The target is a bacterial HopJ type III effector protein, or possibly one domain of it: MAQSLLAQLKDGSAKFADVLAFIEARYQHTPTAFQNGTQLNAATENQGSAKVFSFAKIEGLNAENTLSLFAEHYASVLATPEATDHQNIRQFMQNGWDGIKFEGDALTAR

The starting binder is an antibody Fv: VH: EVQLVESGGVLVKPGGSLKLSCAASGFTFDDYWMSWVRQTPEKRLEWVATITSFGDYTYYTDDVKGRFTVSRDNARNNLFLQMSHLRSEDTGIYYCSRNMFPYRPGFWGRGTTLTVSS VL: DIQMTQSPTSLSVSVGETVTITCRISENAKNYLAWYQQKEGKSPQLLVYAASKLADGVPSRFSGSGSGTQYSLKINSLQSEDFGNYYCQHNTIGSSTFGGGTKVEIK

The site is mostly helical, with nonpolar Leu78 and Met93, a loop bearing Pro81, and polar Glu64, Gln94, Asn95 and Asp98. Binder residues carry H: (heavy) or L: (light) and are numbered sequentially along each chain; unprefixed residues are the target's. Every structure and outcome here comes from prediction, not from laboratory measurement. The baseline is the best design so far.

## Round 1

Q: L:Ile93, in CDR-L3, packs against Pro81 and Met93. What does L:Ile93Tyr do?

A: It is computed to be strongly unfavorable. No reliable pose emerges; perhaps a long, polar-tipped ring suits this nonpolar patch badly.

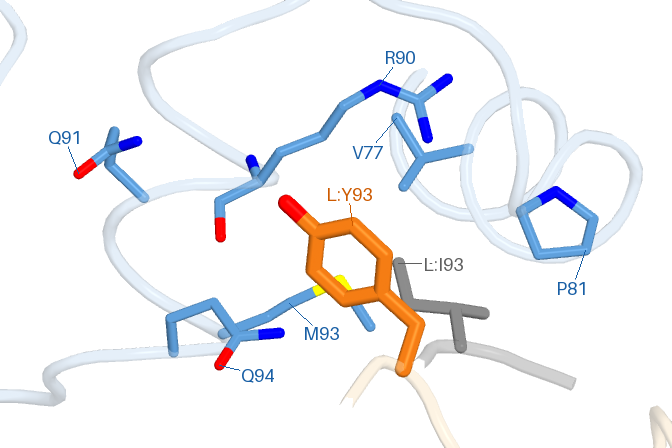
L:Ile93Tyr near Pro81 and Met93, with the old side chain gray, the new one orange and target residues blue. Throughout, dashed lines are the polar contacts of just the one model drawn; a bond that most other predictions lack is treated as absent in the text.

## Round 2

Q: H:Tyr103, in CDR-H3, lies against Asn95 and Gly96. How does H:Tyr103Asp fare?

A: The variant is a far poorer predicted binder, with no dependable placement. Its new negative charge may be repelled by nearby Asp98.

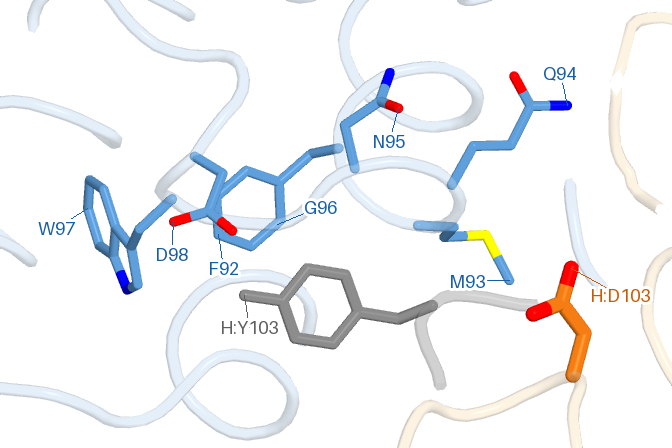
H:Tyr103Asp, overlaid on the earlier pose, near Asn95, Gly96 and Asp98.

## Round 3

Q: What if the same tyrosine beside Asn95 and Gly96 changes by H:Tyr103Val?

A: This is computed to be favorable and becomes the baseline. Valine only grazes Met93 and Gln94, so extra contact hardly explains the gain. A small, uncharged side chain may let the loop settle better.

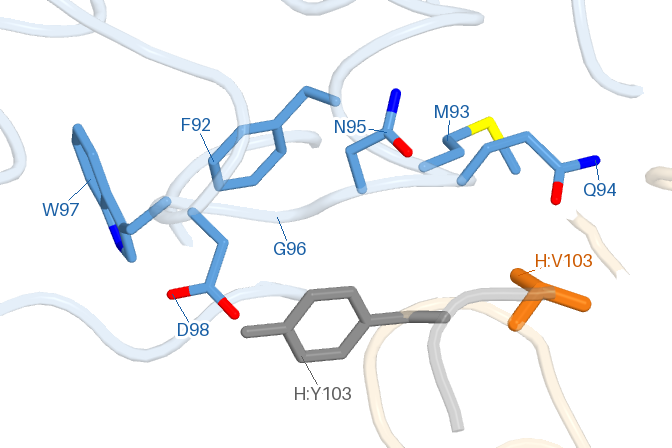
H:Tyr103Val near Met93, Gln94, Asn95 and Gly96.

## Round 4

Q: H:Thr52, in CDR-H2, rests on Leu78, and L:Tyr32, in CDR-L1, on Gln94. What comes of H:Thr52Val + L:Tyr32Trp?

A: The result is a better predicted binder, and both changes carry forward. Valine just brushes Leu78, while tryptophan covers Gln94 and Asn95. Removing a hydroxyl beside leucine could help, as could a broader ring, but this round cannot separate them.

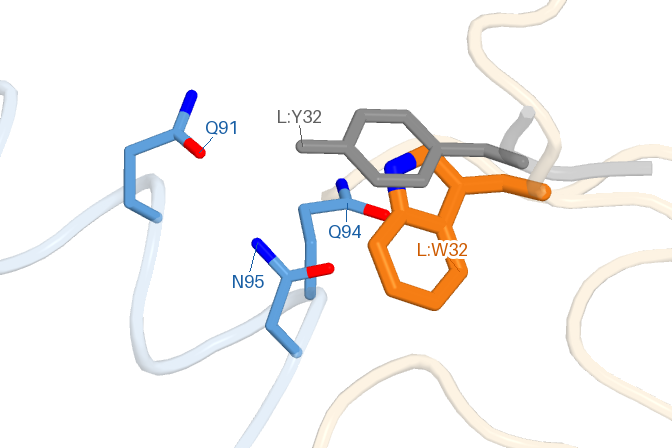
L:Tyr32Trp beside Gln94 and Asn95.

## Round 5

Q: How does L:Ile93Trp compare with isoleucine against Pro81 and Met93?

A: It is computed to be unfavorable. Tryptophan keeps those partners and reaches Val77 and Leu78, but its bulk may disturb the surrounding fit. More contact need not mean a better design.

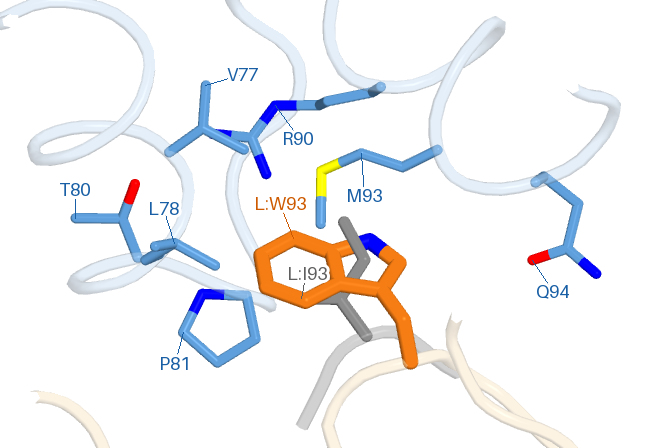
L:Ile93Trp near Val77, Leu78, Pro81 and Met93.

## Round 6

Q: H:Phe29, in CDR-H1, has no lasting target contact, and L:Ile93 meets Pro81 and Met93. What about H:Phe29Ile + L:Ile93Trp?

A: The pair gives a much poorer predicted binder. H:Ile29 makes no steady contact either, and tryptophan adds Val77. H:Ser53 gains a hydrogen bond to Glu64, but H:Tyr59 leaves Pro81. Since tryptophan alone costs less, the phenylalanine may support its loop from within.

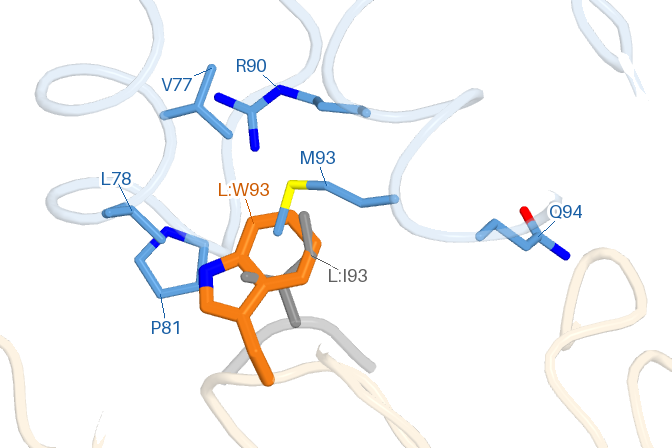
L:Ile93Trp near Val77, Pro81 and Met93.

## Round 7

Q: L:Trp32 spans Gln94 and Asn95. What happens on reverting it with L:Trp32Tyr?

A: The change is computed to be about neutral, and the baseline keeps tryptophan. Tyrosine retains only Gln94, so the Asn95 contact seems dispensable. This points to H:Thr52Val as the likelier source of round 4's gain.

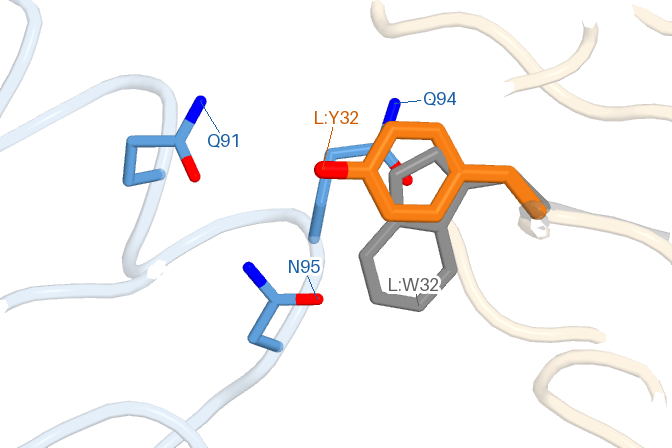
L:Trp32Tyr beside Gln94 and Asn95.

## Round 8

Q: H:Gly55, in CDR-H2, has no steady partner, while L:Ile93 sits on Pro81 and Met93. Where does H:Gly55Met + L:Ile93Trp land?

A: Predicted binding is about unchanged, and the baseline stays. Methionine reaches Gly12, and tryptophan adds Val77 and Leu78, hydrogen bonding to the Val77 backbone. Elsewhere, H:Asp31 forms a salt bridge with Lys10, H:Ser53 hydrogen bonds to Glu64, and H:Phe54 meets Tyr74. However, H:Tyr57 loses its Ala75 hydrogen bond and Ala79 contact, and H:Tyr59 loses Pro81. Methionine seems to offset the tryptophan's cost, perhaps by shifting the pose.

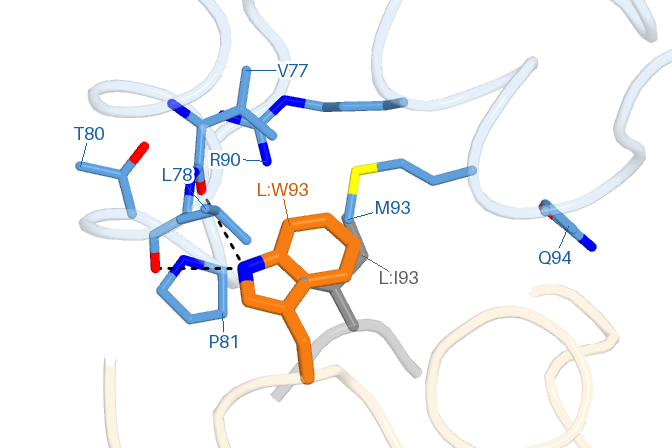
L:Ile93Trp among Val77, Leu78, Pro81 and Met93.

## Round 9

Q: H:Trp33, in CDR-H1, hydrogen bonds to Glu64 and packs against Leu78 and Met93; H:Val103 grazes Met93. What follows from H:Trp33Met + H:Val103Phe?

A: Together they are computed to be unfavorable. Phenylalanine packs on Met93, but methionine only skims Glu64, Tyr74 and Leu78. Among other shifts, H:Asp31 trades Asn62 for Lys10, and H:Tyr59 leaves Pro81. Losing the indole's hydrogen bond and broad face is a plausible cause, though neither change is isolated.

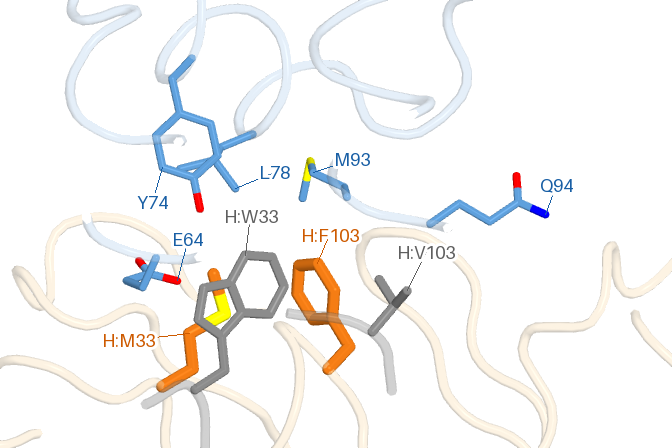
H:Trp33Met + H:Val103Phe near Glu64, Tyr74, Leu78 and Met93.

## Round 10

Q: L:Ala51, in CDR-L2, makes no regular target contact, and L:Ile93 touches Pro81 and Met93. How does L:Ala51Ile + L:Ile93Trp do?

A: It is a poorer predicted binder. L:Ile51 finds no steady partner, tryptophan adds Val77, and L:Lys30 meets Gln94. The outcome resembles tryptophan alone, suggesting that the isoleucine contributes little.

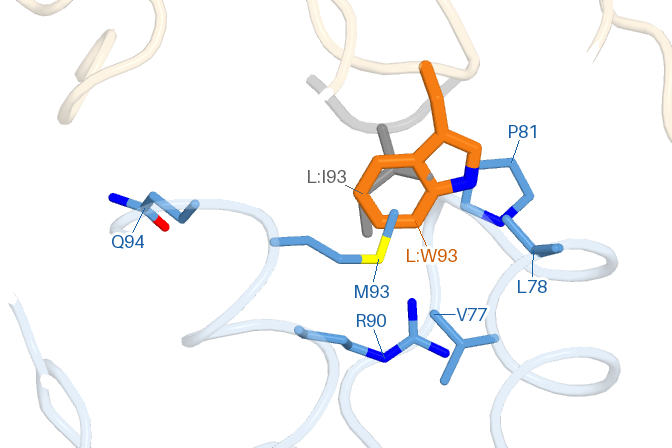
L:Ile93Trp beside Val77, Pro81 and Met93.

## Round 11

Q: H:Tyr57, in CDR-H2, hydrogen bonds to the Ala75 backbone and lies across Ala75, Leu78 and Ala79. What is the effect of H:Tyr57Asn?

A: The computed effect is unfavorable. Asparagine keeps only Leu78, although H:Ser53 gains a hydrogen bond to Glu64 and L:Trp32 reaches Met93. Small alanines leave the helix surface accessible to a ring, and asparagine is probably too short and polar to cover it.

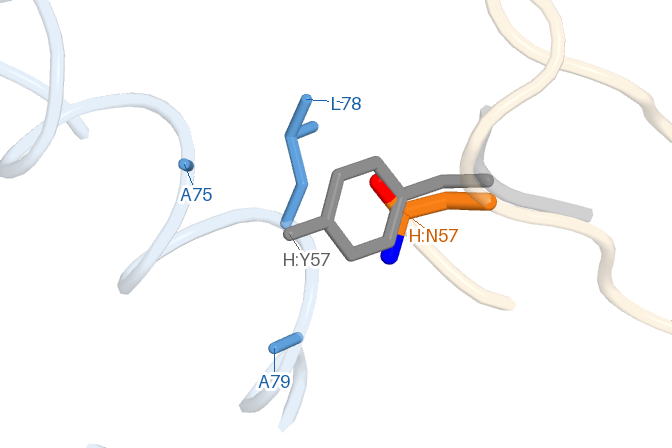
H:Tyr57Asn beside Ala75, Leu78 and Ala79.

## Round 12

Q: In CDR-H2, H:Ser53 touches Glu64, while H:Tyr59 hydrogen bonds to the Leu78 backbone and rests on Pro81. What does H:Ser53Gly + H:Tyr59His bring?

A: A far poorer predicted binder results, with no trustworthy pose. Glycine could loosen the loop, and histidine may fall short of the backbone; either could be responsible.

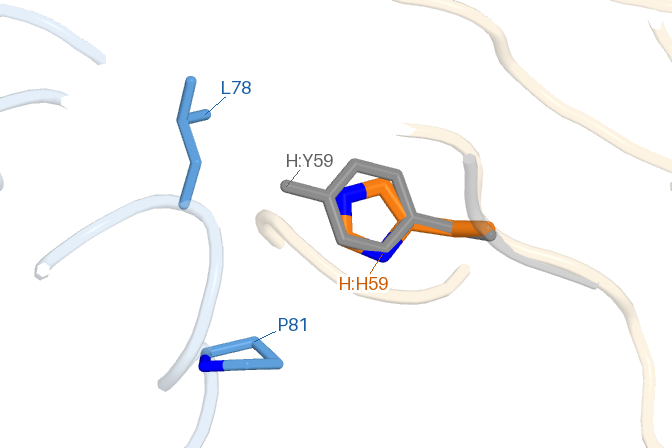
H:Tyr59His near Leu78 and Pro81.

## Round 13

Q: L:Trp32 covers Gln94 and Asn95, and L:Ile93 meets Pro81 and Met93. How does L:Trp32Tyr + L:Ile93Trp turn out?

A: The combination is computed to be unfavorable. Tyrosine keeps only Gln94, and tryptophan extends to Val77 and Leu78. The reversion alone is about neutral, so L:Trp93 likely causes the loss, unrelieved by a smaller ring at L:32.

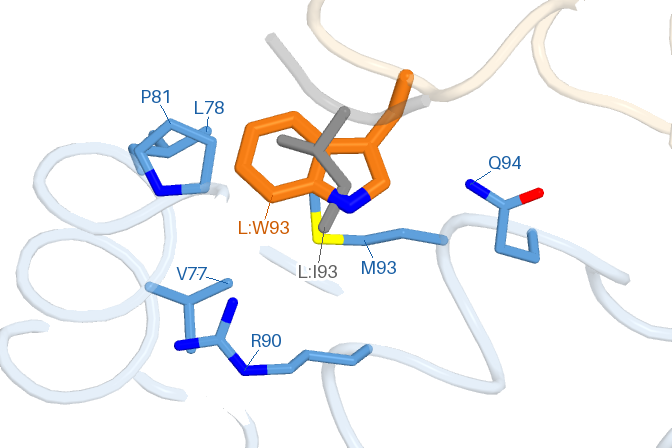
L:Ile93Trp near Val77, Leu78, Pro81 and Met93.

## Round 14

Q: H:Trp33 hydrogen bonds to Glu64 and contacts Leu78 and Met93. What does H:Trp33Leu do?

A: It makes a much poorer predicted binder. Leucine scarcely reaches Glu64 and misses both nonpolar partners, though H:Ser53 picks up a hydrogen bond to Glu64. Hydrophobicity alone seems insufficient without the indole's reach and NH donor.

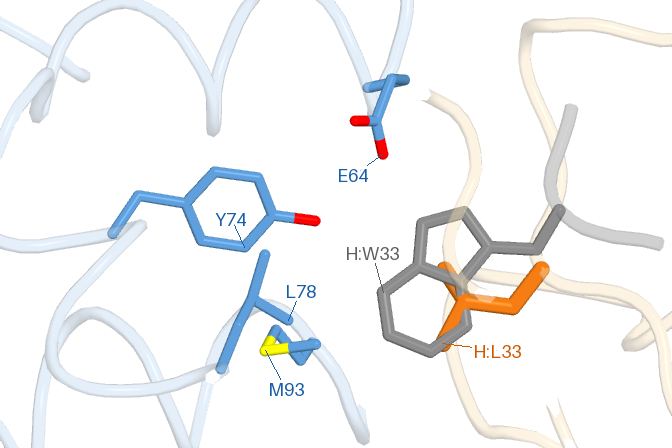
H:Trp33Leu near Glu64, Leu78 and Met93.

## Round 15

Q: H:Ser53 sits against Glu64, and H:Tyr57 covers Ala75, Leu78 and Ala79, hydrogen bonding to the Ala75 backbone. What about H:Ser53Arg + H:Tyr57Ile?

A: This pair is computed to be strongly unfavorable, and its placement is uncertain. Arginine could complement Glu64 but may be too large or too near Lys10, while isoleucine cannot make tyrosine's hydrogen bond. Their shares are unknown.

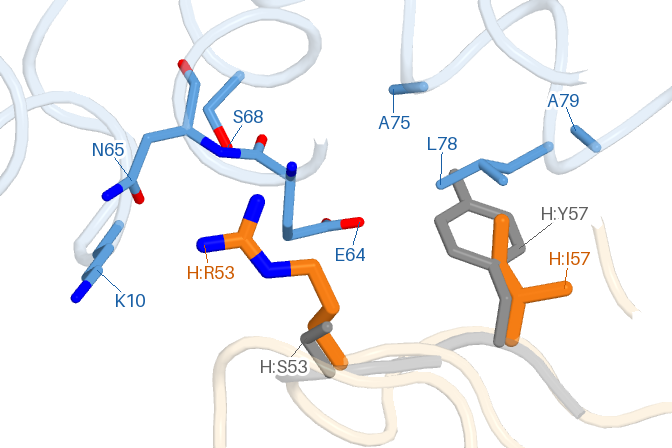
H:Ser53Arg + H:Tyr57Ile, overlaid on the earlier pose, near Lys10, Glu64, Ala75 and Leu78.

## Round 16

Q: H:Tyr59 engages the Leu78 backbone and Pro81. How does H:Tyr59His fare alone?

A: The variant is a far poorer predicted binder. Histidine makes only glancing contact with both residues and loses the hydrogen bond, probably because it is shorter. This change could by itself account for round 12.

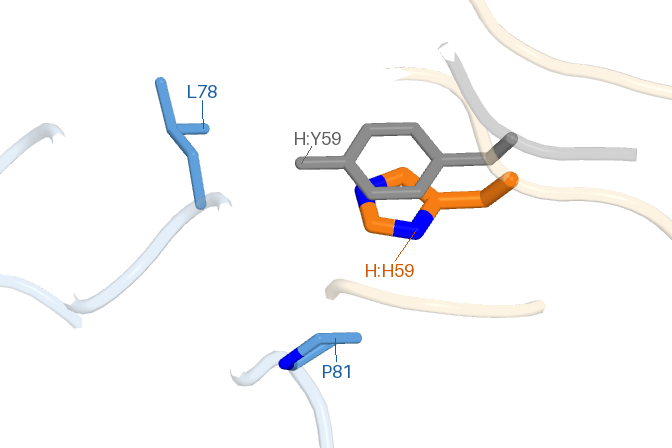
H:Tyr59His beside Leu78 and Pro81.

## The overall best and its interface

The best design is round 4's, carrying H:Thr52Val + H:Tyr103Val + L:Tyr32Trp. It is a better predicted binder than the start, with a moderately confident interface: VH: EVQLVESGGVLVKPGGSLKLSCAASGFTFDDYWMSWVRQTPEKRLEWVATIVSFGDYTYYTDDVKGRFTVSRDNARNNLFLQMSHLRSEDTGIYYCSRNMFPVRPGFWGRGTTLTVSS VL: DIQMTQSPTSLSVSVGETVTITCRISENAKNWLAWYQQKEGKSPQLLVYAASKLADGVPSRFSGSGSGTQYSLKINSLQSEDFGNYYCQHNTIGSSTFGGGTKVEIK

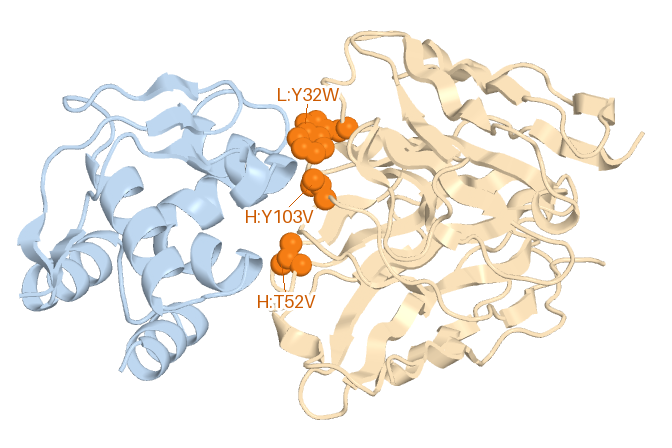
The final complex, with the target pale blue, the binder pale orange and changed side chains as orange spheres.

The predictions favor aromatics around Leu78 that both pack and hydrogen bond: H:Trp33 reaching Glu64, H:Tyr57 the Ala75 backbone, and H:Tyr59 the Leu78 backbone. Beside them, they favor compact nonpolar side chains: L:Ile93 against Pro81 and Met93, valine at H:103, and probably valine at H:52. Either tyrosine or tryptophan at L:32 suits Gln94.

Other modelled contacts are untested by substitution, including H:Asp31 with Asn62, H:Phe54 with Lys10, H:Phe101 with Ala63 and Gly96, H:Pro102 with Leu67 and Met93, and the L:Lys53 salt bridge to Asp98.

The predictions argue against shrinking the aromatics at H:33, H:57 or H:59, placing aspartate at H:103 or a large ring at L:93, and probably against disturbing H:Phe29.